Designing a minibinder against an Actinomycetota glyoxalase

The target is a glyoxalase from Actinomycetota, possibly a single domain of the full protein. The modelled site spans exposed strands, neighbouring loops and helices, and the N-terminal tail.

Target sequence: MENNITETPSMVWPTLIYNDAPAAIKFLKAVGFTAAIVVPNDEDASVIEHCQLRWPEGGGVMLGTAGRDGNEFSQRPTGGGAVYVVTAGPDQAFERAVAAGASVFRQMEGQDYGGRGGTVADAEGNLWSFGDYRGE

Starting 93-residue binder: MSLFEELKKELKRAKEIQERFAKTSKFSEEDVKFAEEMLKKMEEYIESDEADKNDKKKLDIMFSLNAAVNQILDNAKGDEFFNEKLYRKLFKR

Modelled complex:
């Protein structure tokens, strides 16, 4: 009988555009994301054509460099994103994010409905929330 | 047991290491050794007859192993680690 350990594919992928995508990838790795795919531009490695980061407990995000010629998706405004990451270690993820240079948007705190949550802003203004409330 | 099946078995341990990191923010020296061993085995796999770019299930497992190994080694050795050779052999030409 085959091993039942399989990856559950993510069905929803927040997609973000960054002016400095390499710095964003470095920040998100420090938070706890893992790089699954990183495709730099052949002529300029600081331009990221496509990146997929996975959260080890499930899910992931996509990102690329803002303002790329011939890519109208990359022309969208930066900094308006908000992502909620469900994790068994919300305090630790929050602390890793602050140590990596994020600003505190909302301090880690207990919730009336149980669990803990907090939010940071990354260098380009995207909001990253960490909590152990899994939704309904 | 095939090389792929050996790698597949190690996915559980890779996930346990990542879950511990979520709660501790740390990888141990043993975790780094595990990641280095997995890197070698995955490189052996991509050079073997078993590697199959068209098998979605195998690719998903290799994706997950590669992501875990990259996380551990990037954390331990600096933020520039990404196994591009493995990526190109399995996911791109």

At the start, the binder's first helix lies against the target's Ile5, Glu7, Pro56, Ala88 and Arg96. Its third helix meets the target's Lys29, Gly32, Thr34 and Ile37, and its fourth also reaches that isoleucine. All structures and binding effects here are computed rather than measured. Each trial is compared with the current lead, the best design so far, and residues belong to the binder unless assigned to the target.

1. Would adopting L11E, A22K and K92I improve on the starting design? No, a large setback is predicted, with no reliable placement of the binder. Leu11 originally rests on target Ile5, while Ala22 grazes a patch including target Glu57 and Arg96. Charging the leucine site or crowding the alanine site could be responsible, whereas Lys92 has no steady contact to lose.

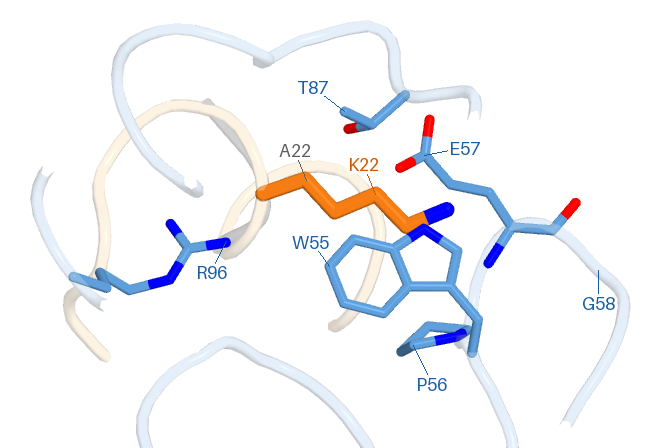
A22K, laid onto the earlier pose near target Glu57, Thr87 and Arg96, with the old side chain gray, the new one orange and target residues blue. Here and below, any dashes link polar atoms that lie close in one sampled model; the text counts only contacts that most of the models share.

2. What happens to binding when the binder carries S64D, D74T and G78T? Predicted binding deteriorates sharply, and no convincing complex forms. Ser64 only brushes target Glu7 and Gly78 has no regular partner, but Asp74 makes a salt bridge with target Lys29. Losing that charge pair is one plausible cause.

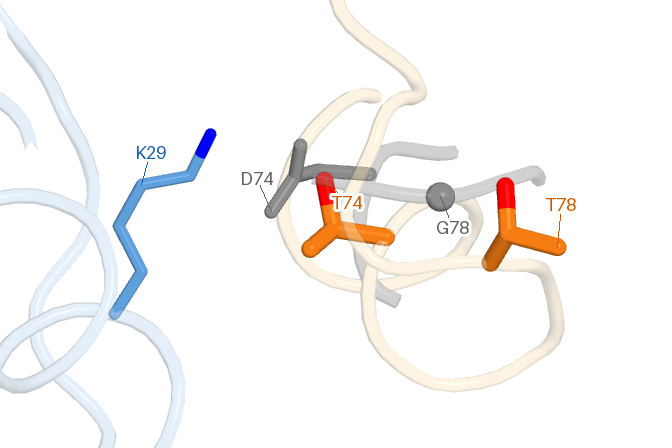
D74T and G78T, shown with target Lys29.

3. Do Q18E, K23E and D74T reduce the binder's affinity for the target? Yes, computed affinity seems to fall steeply, leaving the pose uncertain. Besides removing the Asp74 salt bridge, these swaps put acids where Gln18 leans on target Pro56 and Lys23 on target Ala88. Neither of those partners can offset a negative charge.

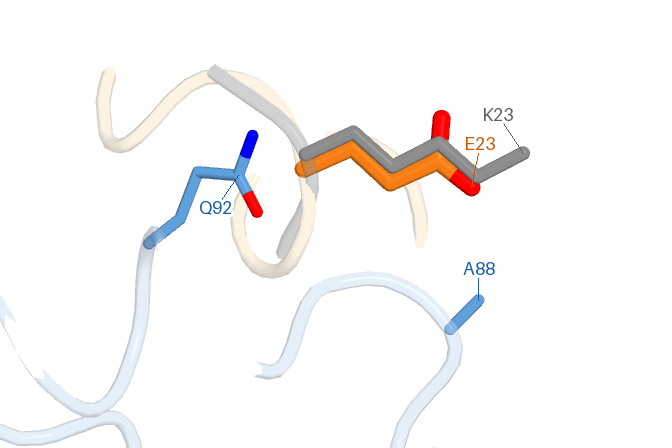
K23E beside target Ala88 and Gln92.

4. If the variant with K12Y and A67M were made, would it lose grip on the target? No, its grip is expected to tighten. Tyr12 sits against target Ile5, as the lysine did. On the third helix, Ala67 hardly reaches the strands, whereas Met67 covers target Thr34, Ala36 and Arg54, and Ile61 and Ser64 now meet target Thr6. This fuller packing may explain the gain, though neither swap is tested alone. Both enter the current lead.

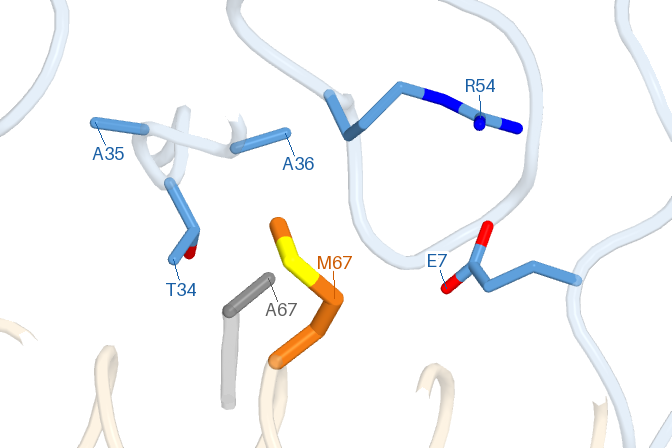
A67M with target Thr34, Ala36 and Arg54.

5. Does the F82L variant still hold onto the target as well as before? Yes, about as well, by prediction. Phe82, in a loop, touches target Ala36, and leucine touches both that residue and target Ala35. Either hydrophobic side chain seems adequate, and the current lead keeps phenylalanine.

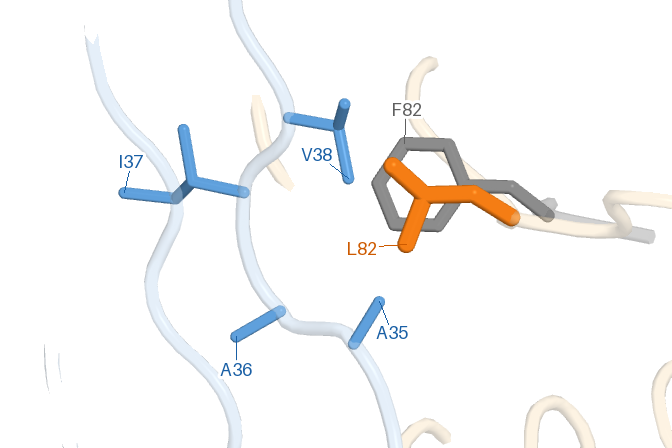
F82L next to target Ala35 and Ala36.

6. Would trading the current lead for the D60I, S64Q and Q71I variant improve our hit? No, it is a major computed setback, without a trustworthy pose. In the lead, Asp60 and Ser64 contact target Thr6, Ser64 hydrogen-bonds to the backbone of target Glu7, and Gln71 lies on target Thr34. With all three third-helix positions changed together, the cause stays open.

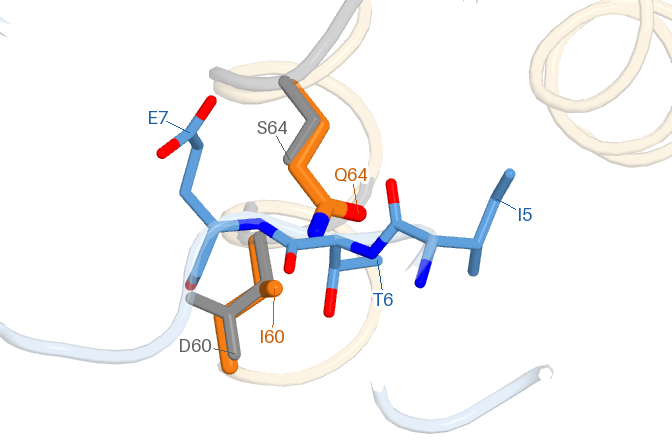
S64Q and D60I, overlaid on the earlier pose beside target Ile5, Thr6 and Glu7.

7. What happens to binding with L11H and S64K? Modelled binding probably deteriorates. His11 loses leucine's contact with target Ile5, and Lys64 gives up serine's packing and backbone hydrogen bond, merely skimming target Glu7. Tyr12 and Ile61 also lose their contacts, suggesting that the hold on the target's tail loosens as a unit.

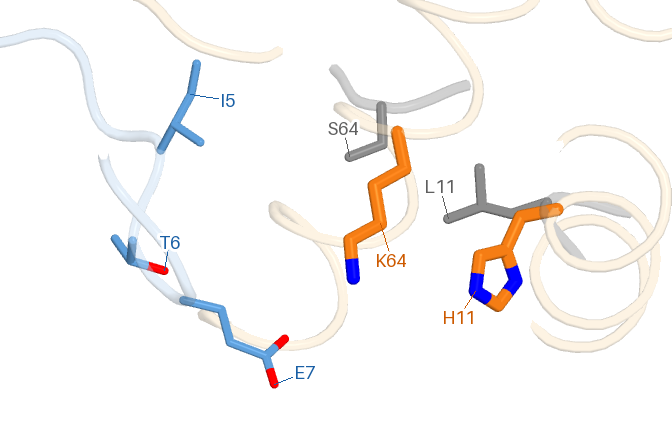
S64K and L11H with target Ile5, Thr6 and Glu7.

8. Do F21Y and M67D reduce affinity? No, predicted affinity seems steady. Tyr21 stays against target Arg96 and adds a hydrogen bond from its own backbone. Asp67 keeps target Thr34 but exchanges methionine's wider packing for a salt bridge with target Arg54. Gln71 gains a hydrogen bond to the backbone of target Gly32, while Ser64 slips off target Thr6. Gains and losses may cancel, and neither swap is kept.

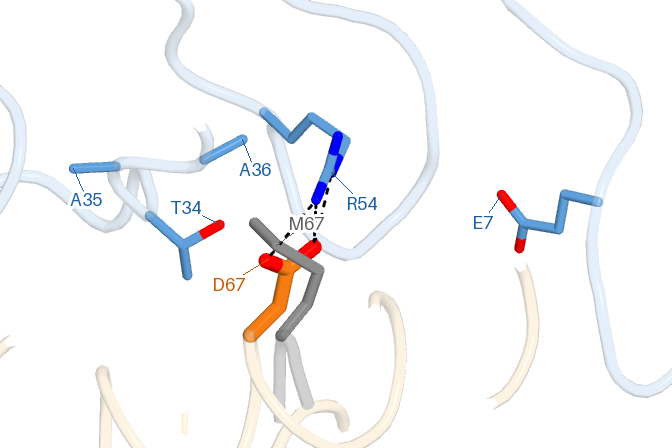
M67D with target Thr34, Ala36 and Arg54.

9. Would a variant with A22V, K23E and S25D lose grip? Yes, its modelled grip loosens greatly, and its position becomes unclear. Ser25, in the loop after the first helix, normally hydrogen-bonds to target Arg96, and Lys23 rests on target Ala88. Aspartate might seem a natural partner for arginine, but the bulk of Val22 or the charge reversal at 23 could outweigh any attraction.

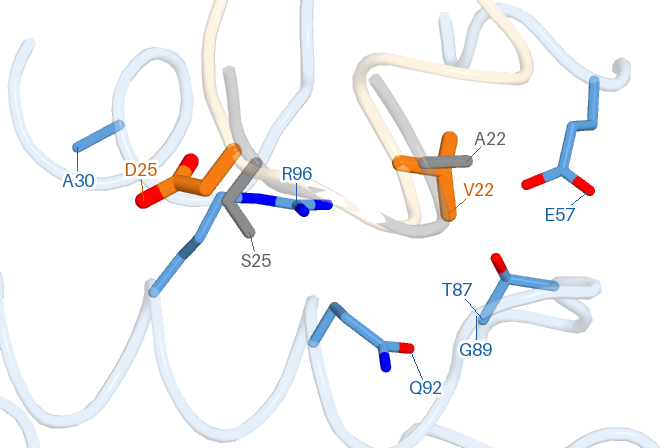
A22V and S25D, superimposed on the earlier pose near target Glu57, Gln92 and Arg96.

10. Does the S64R variant hold on as well as the current lead? No, it is predicted to hold on less well. Arginine loses serine's contacts with target Thr6 and Glu7 and brings a positive charge close to target Arg54. Lost contacts and repulsion likely both matter, even though Gln18 settles onto target Pro56. The result also makes Lys64 a suspect in trial 7.

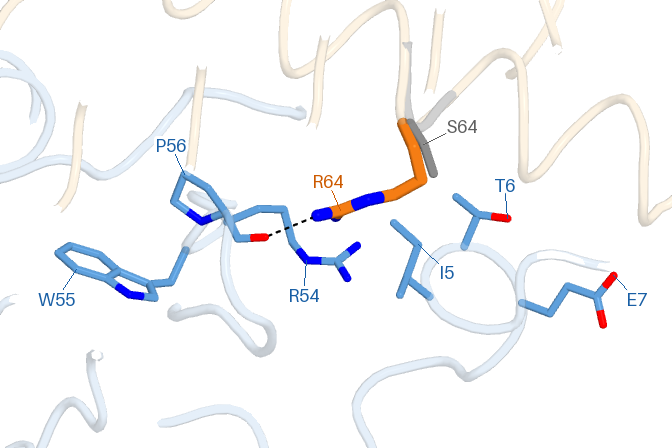
S64R among target Thr6, Glu7 and Arg54.

11. Would switching to A22D and F82I improve our hit? No, the prediction is a severe setback with no dependable binding pose. Position 82, against target Ala36, has already tolerated leucine, so suspicion falls mainly on Asp22. It adds both bulk and negative charge near target Glu57.

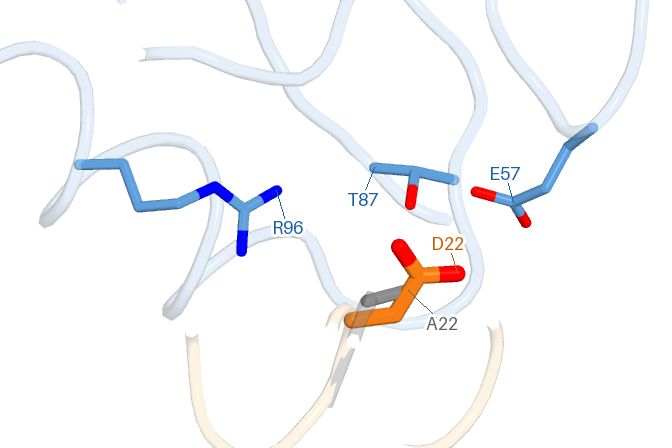
A22D with target Glu57, Thr87 and Arg96.

12. What happens to binding when the binder carries Y12K, Q71F and D79L? Computed binding probably stays level. Lys12 lets go of target Ile5, while Phe71 extends from target Thr34 to target Gly32 and Pro56. In the loop, Leu79 retains target Lys26 and Lys29 and adds target Ala30, and Glu80 gains a salt bridge with target Lys26. The added contacts may only offset the loss at the tail, and the current lead stands.

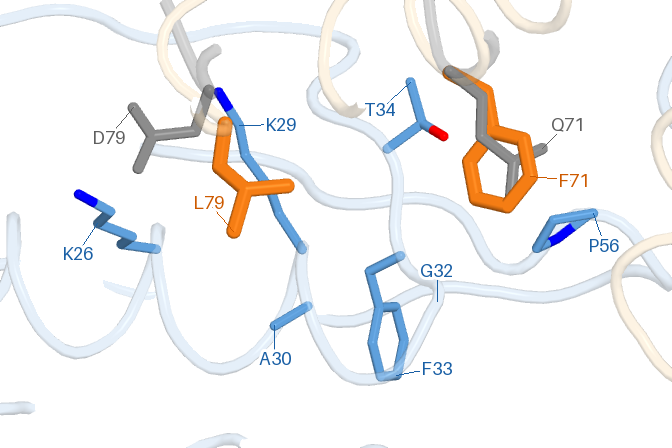
Q71F and D79L with target Lys26, Lys29, Thr34 and Pro56.

13. Do F21Y, A22S and Y87P reduce affinity? Yes, predicted affinity drops heavily, and no clear pose emerges. Tyr21 was tolerated in trial 8, which points toward the other swaps. Proline removes Tyr87's packing against target Ile37 and may disrupt the fourth helix, while serine adds a hydroxyl where Ala22 approaches the target.

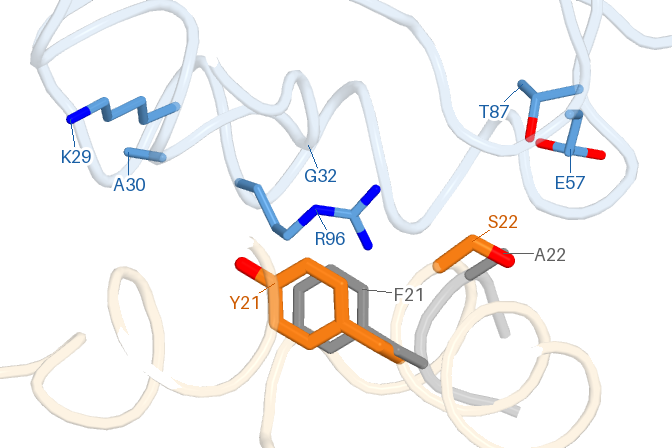
A22S and F21Y, placed on the earlier pose near target Glu57, Thr87 and Arg96.

14. If the Q18K, A22G and S64I variant were made, would it lose grip? Yes, a far looser grip is expected, with no well-defined complex. Gln18 only brushes target Pro56, but Ser64 has a hydrogen bond that isoleucine's side chain cannot make. Glycine cannot crowd position 22, so any harm there might instead come from a less stable first helix.

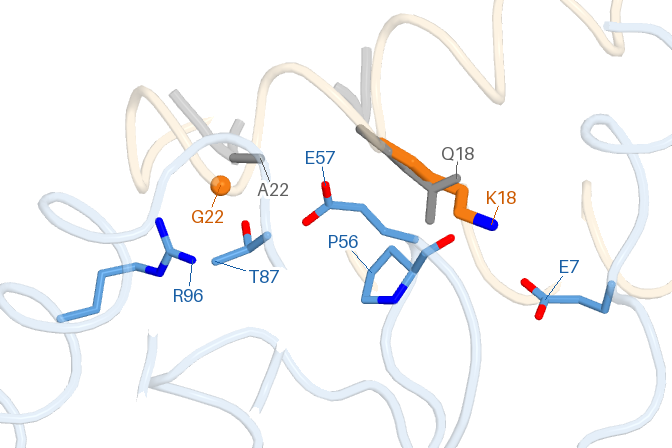
A22G and Q18K, laid over the earlier pose by target Pro56, Glu57 and Arg96.

15. Does the variant with S64D, M67D and D79E hold on as well as before? Yes, and even better, according to the prediction. Asp64 preserves serine's contacts with the tail and adds a salt bridge to target Arg54, despite the nearby negative charge of target Glu7. Asp67 packs less widely than methionine but hydrogen-bonds to target Thr34, and Gln71 bonds to the backbone of target Gly32. Meanwhile Glu79, Phe82 and Tyr87 lose contacts, which the polar network appears to outweigh. All three swaps join the current lead, and S64D now looks less likely to explain trial 2 by itself.

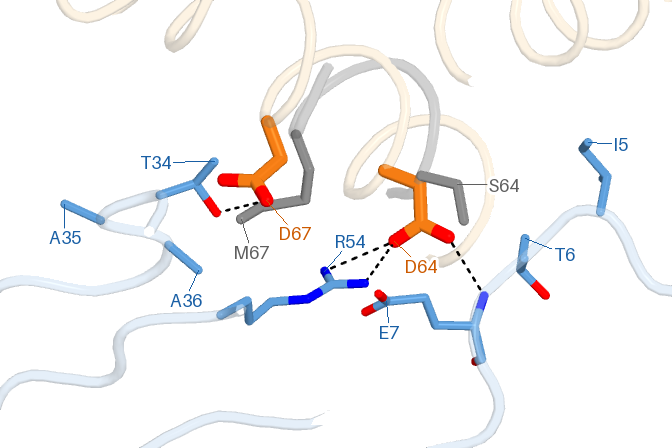
M67D and S64D with target Thr6, Glu7, Thr34 and Arg54.

16. Would taking up I61F and F82Y improve our hit? No, it is computed to be a lateral change. Phe61 reaches target Ile5 as well as target Thr6, and Tyr82 hydrogen-bonds to the backbone of target Ala36, where phenylalanine made little contact. The contacts do not explain the lack of gain, and neither swap is retained.

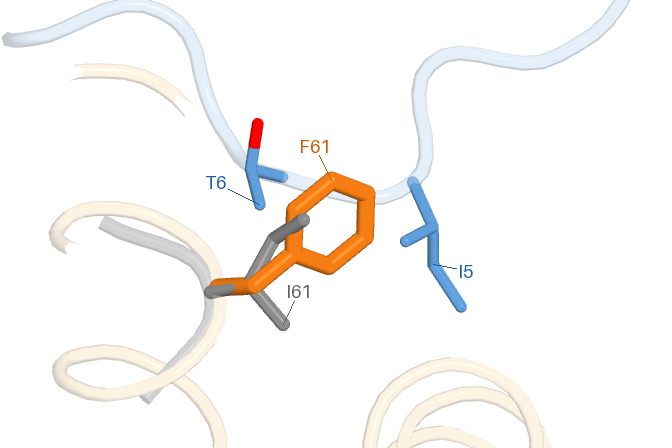
I61F beside target Ile5 and Thr6.

17. What happens to binding with Y12K, F21M and D74R? Predicted binding deteriorates badly, and the binder cannot be placed with confidence. Aromatic rings are removed from target Ile5 and Arg96, and the acid paired with target Lys29 becomes a positive residue. Since Y12K was tolerated in trial 12, the charge reversal and the loss of Phe21 are likelier causes.

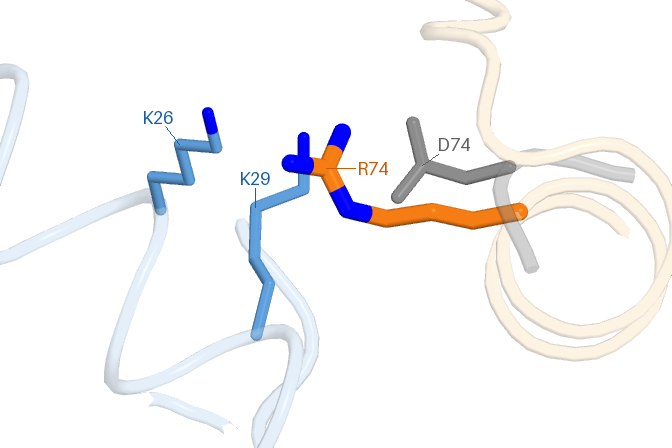
D74R, set onto the earlier pose near target Lys26 and Lys29.

18. Does K23L reduce the binder's affinity? No, predicted affinity seems to increase. In the current lead, Lys23 on the first helix only skims target Ala88 and Gln92, whereas leucine nestles against that alanine. A nonpolar side chain probably suits its methyl group better. Asp74 also gains packing against target Lys29, and the swap is kept.

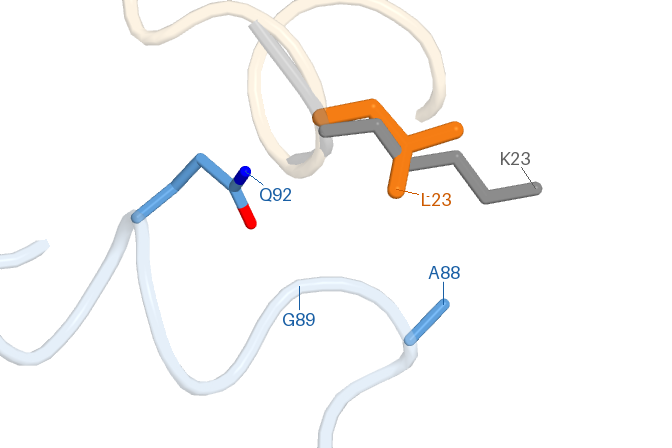
K23L with target Ala88, Gly89 and Gln92.

The best design overall comes from trial 18 and differs from the start by K12Y, K23L, S64D, A67D and D79E. It is predicted to bind far better than the starting design, through a confidently modelled interface.

Final sequence: MSLFEELKKELYRAKEIQERFALTSKFSEEDVKFAEEMLKKMEEYIESDEADKNDKKKLDIMFDLNDAVNQILDNAKGEEFFNEKLYRKLFKR

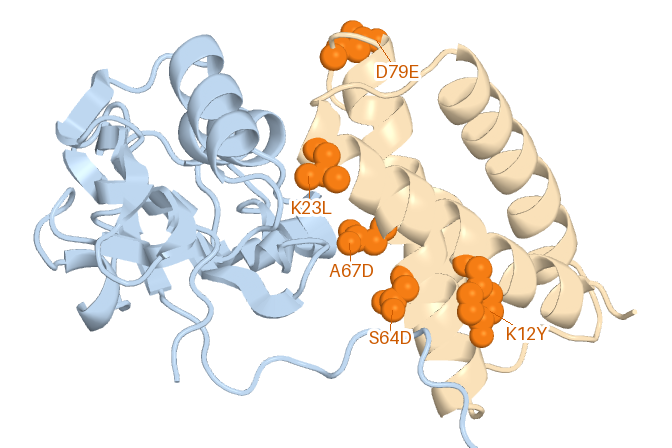
The whole final complex, with the target pale blue, the binder pale orange and side chains that differ from the start as orange spheres.

What does this target want from a binder? Along the first helix, the predictions favor nonpolar or aromatic packing: Leu11 and Tyr12 on target Ile5, Phe21 on target Arg96, and Leu23 on target Ala88. The last is the only gain traced to a single swap. Gln18 against target Pro56 and Ser25 hydrogen-bonded to target Arg96 complete this side.

Along the third helix, they favor compact acids and hydrogen-bonding groups: Asp64 linking the target's tail and its Arg54, Asp67 on target Thr34, Gln71 at the backbone of target Gly32, and Asp74 paired with target Lys29. Asp60 and Ile61 support target Thr6, and Tyr87 on the fourth helix covers target Ile37 in the final model.

The predictions argue against positive charge at 64, and show no net gain from the variants adding bulk at 61, 71 or 82. Every variant that replaces Ala22 or Asp74, or puts glutamate at 23, fares far worse. Those swaps always come with others, so their individual effects are inferred, but the cautious choice is alanine at 22, leucine at 23 and aspartate at 74.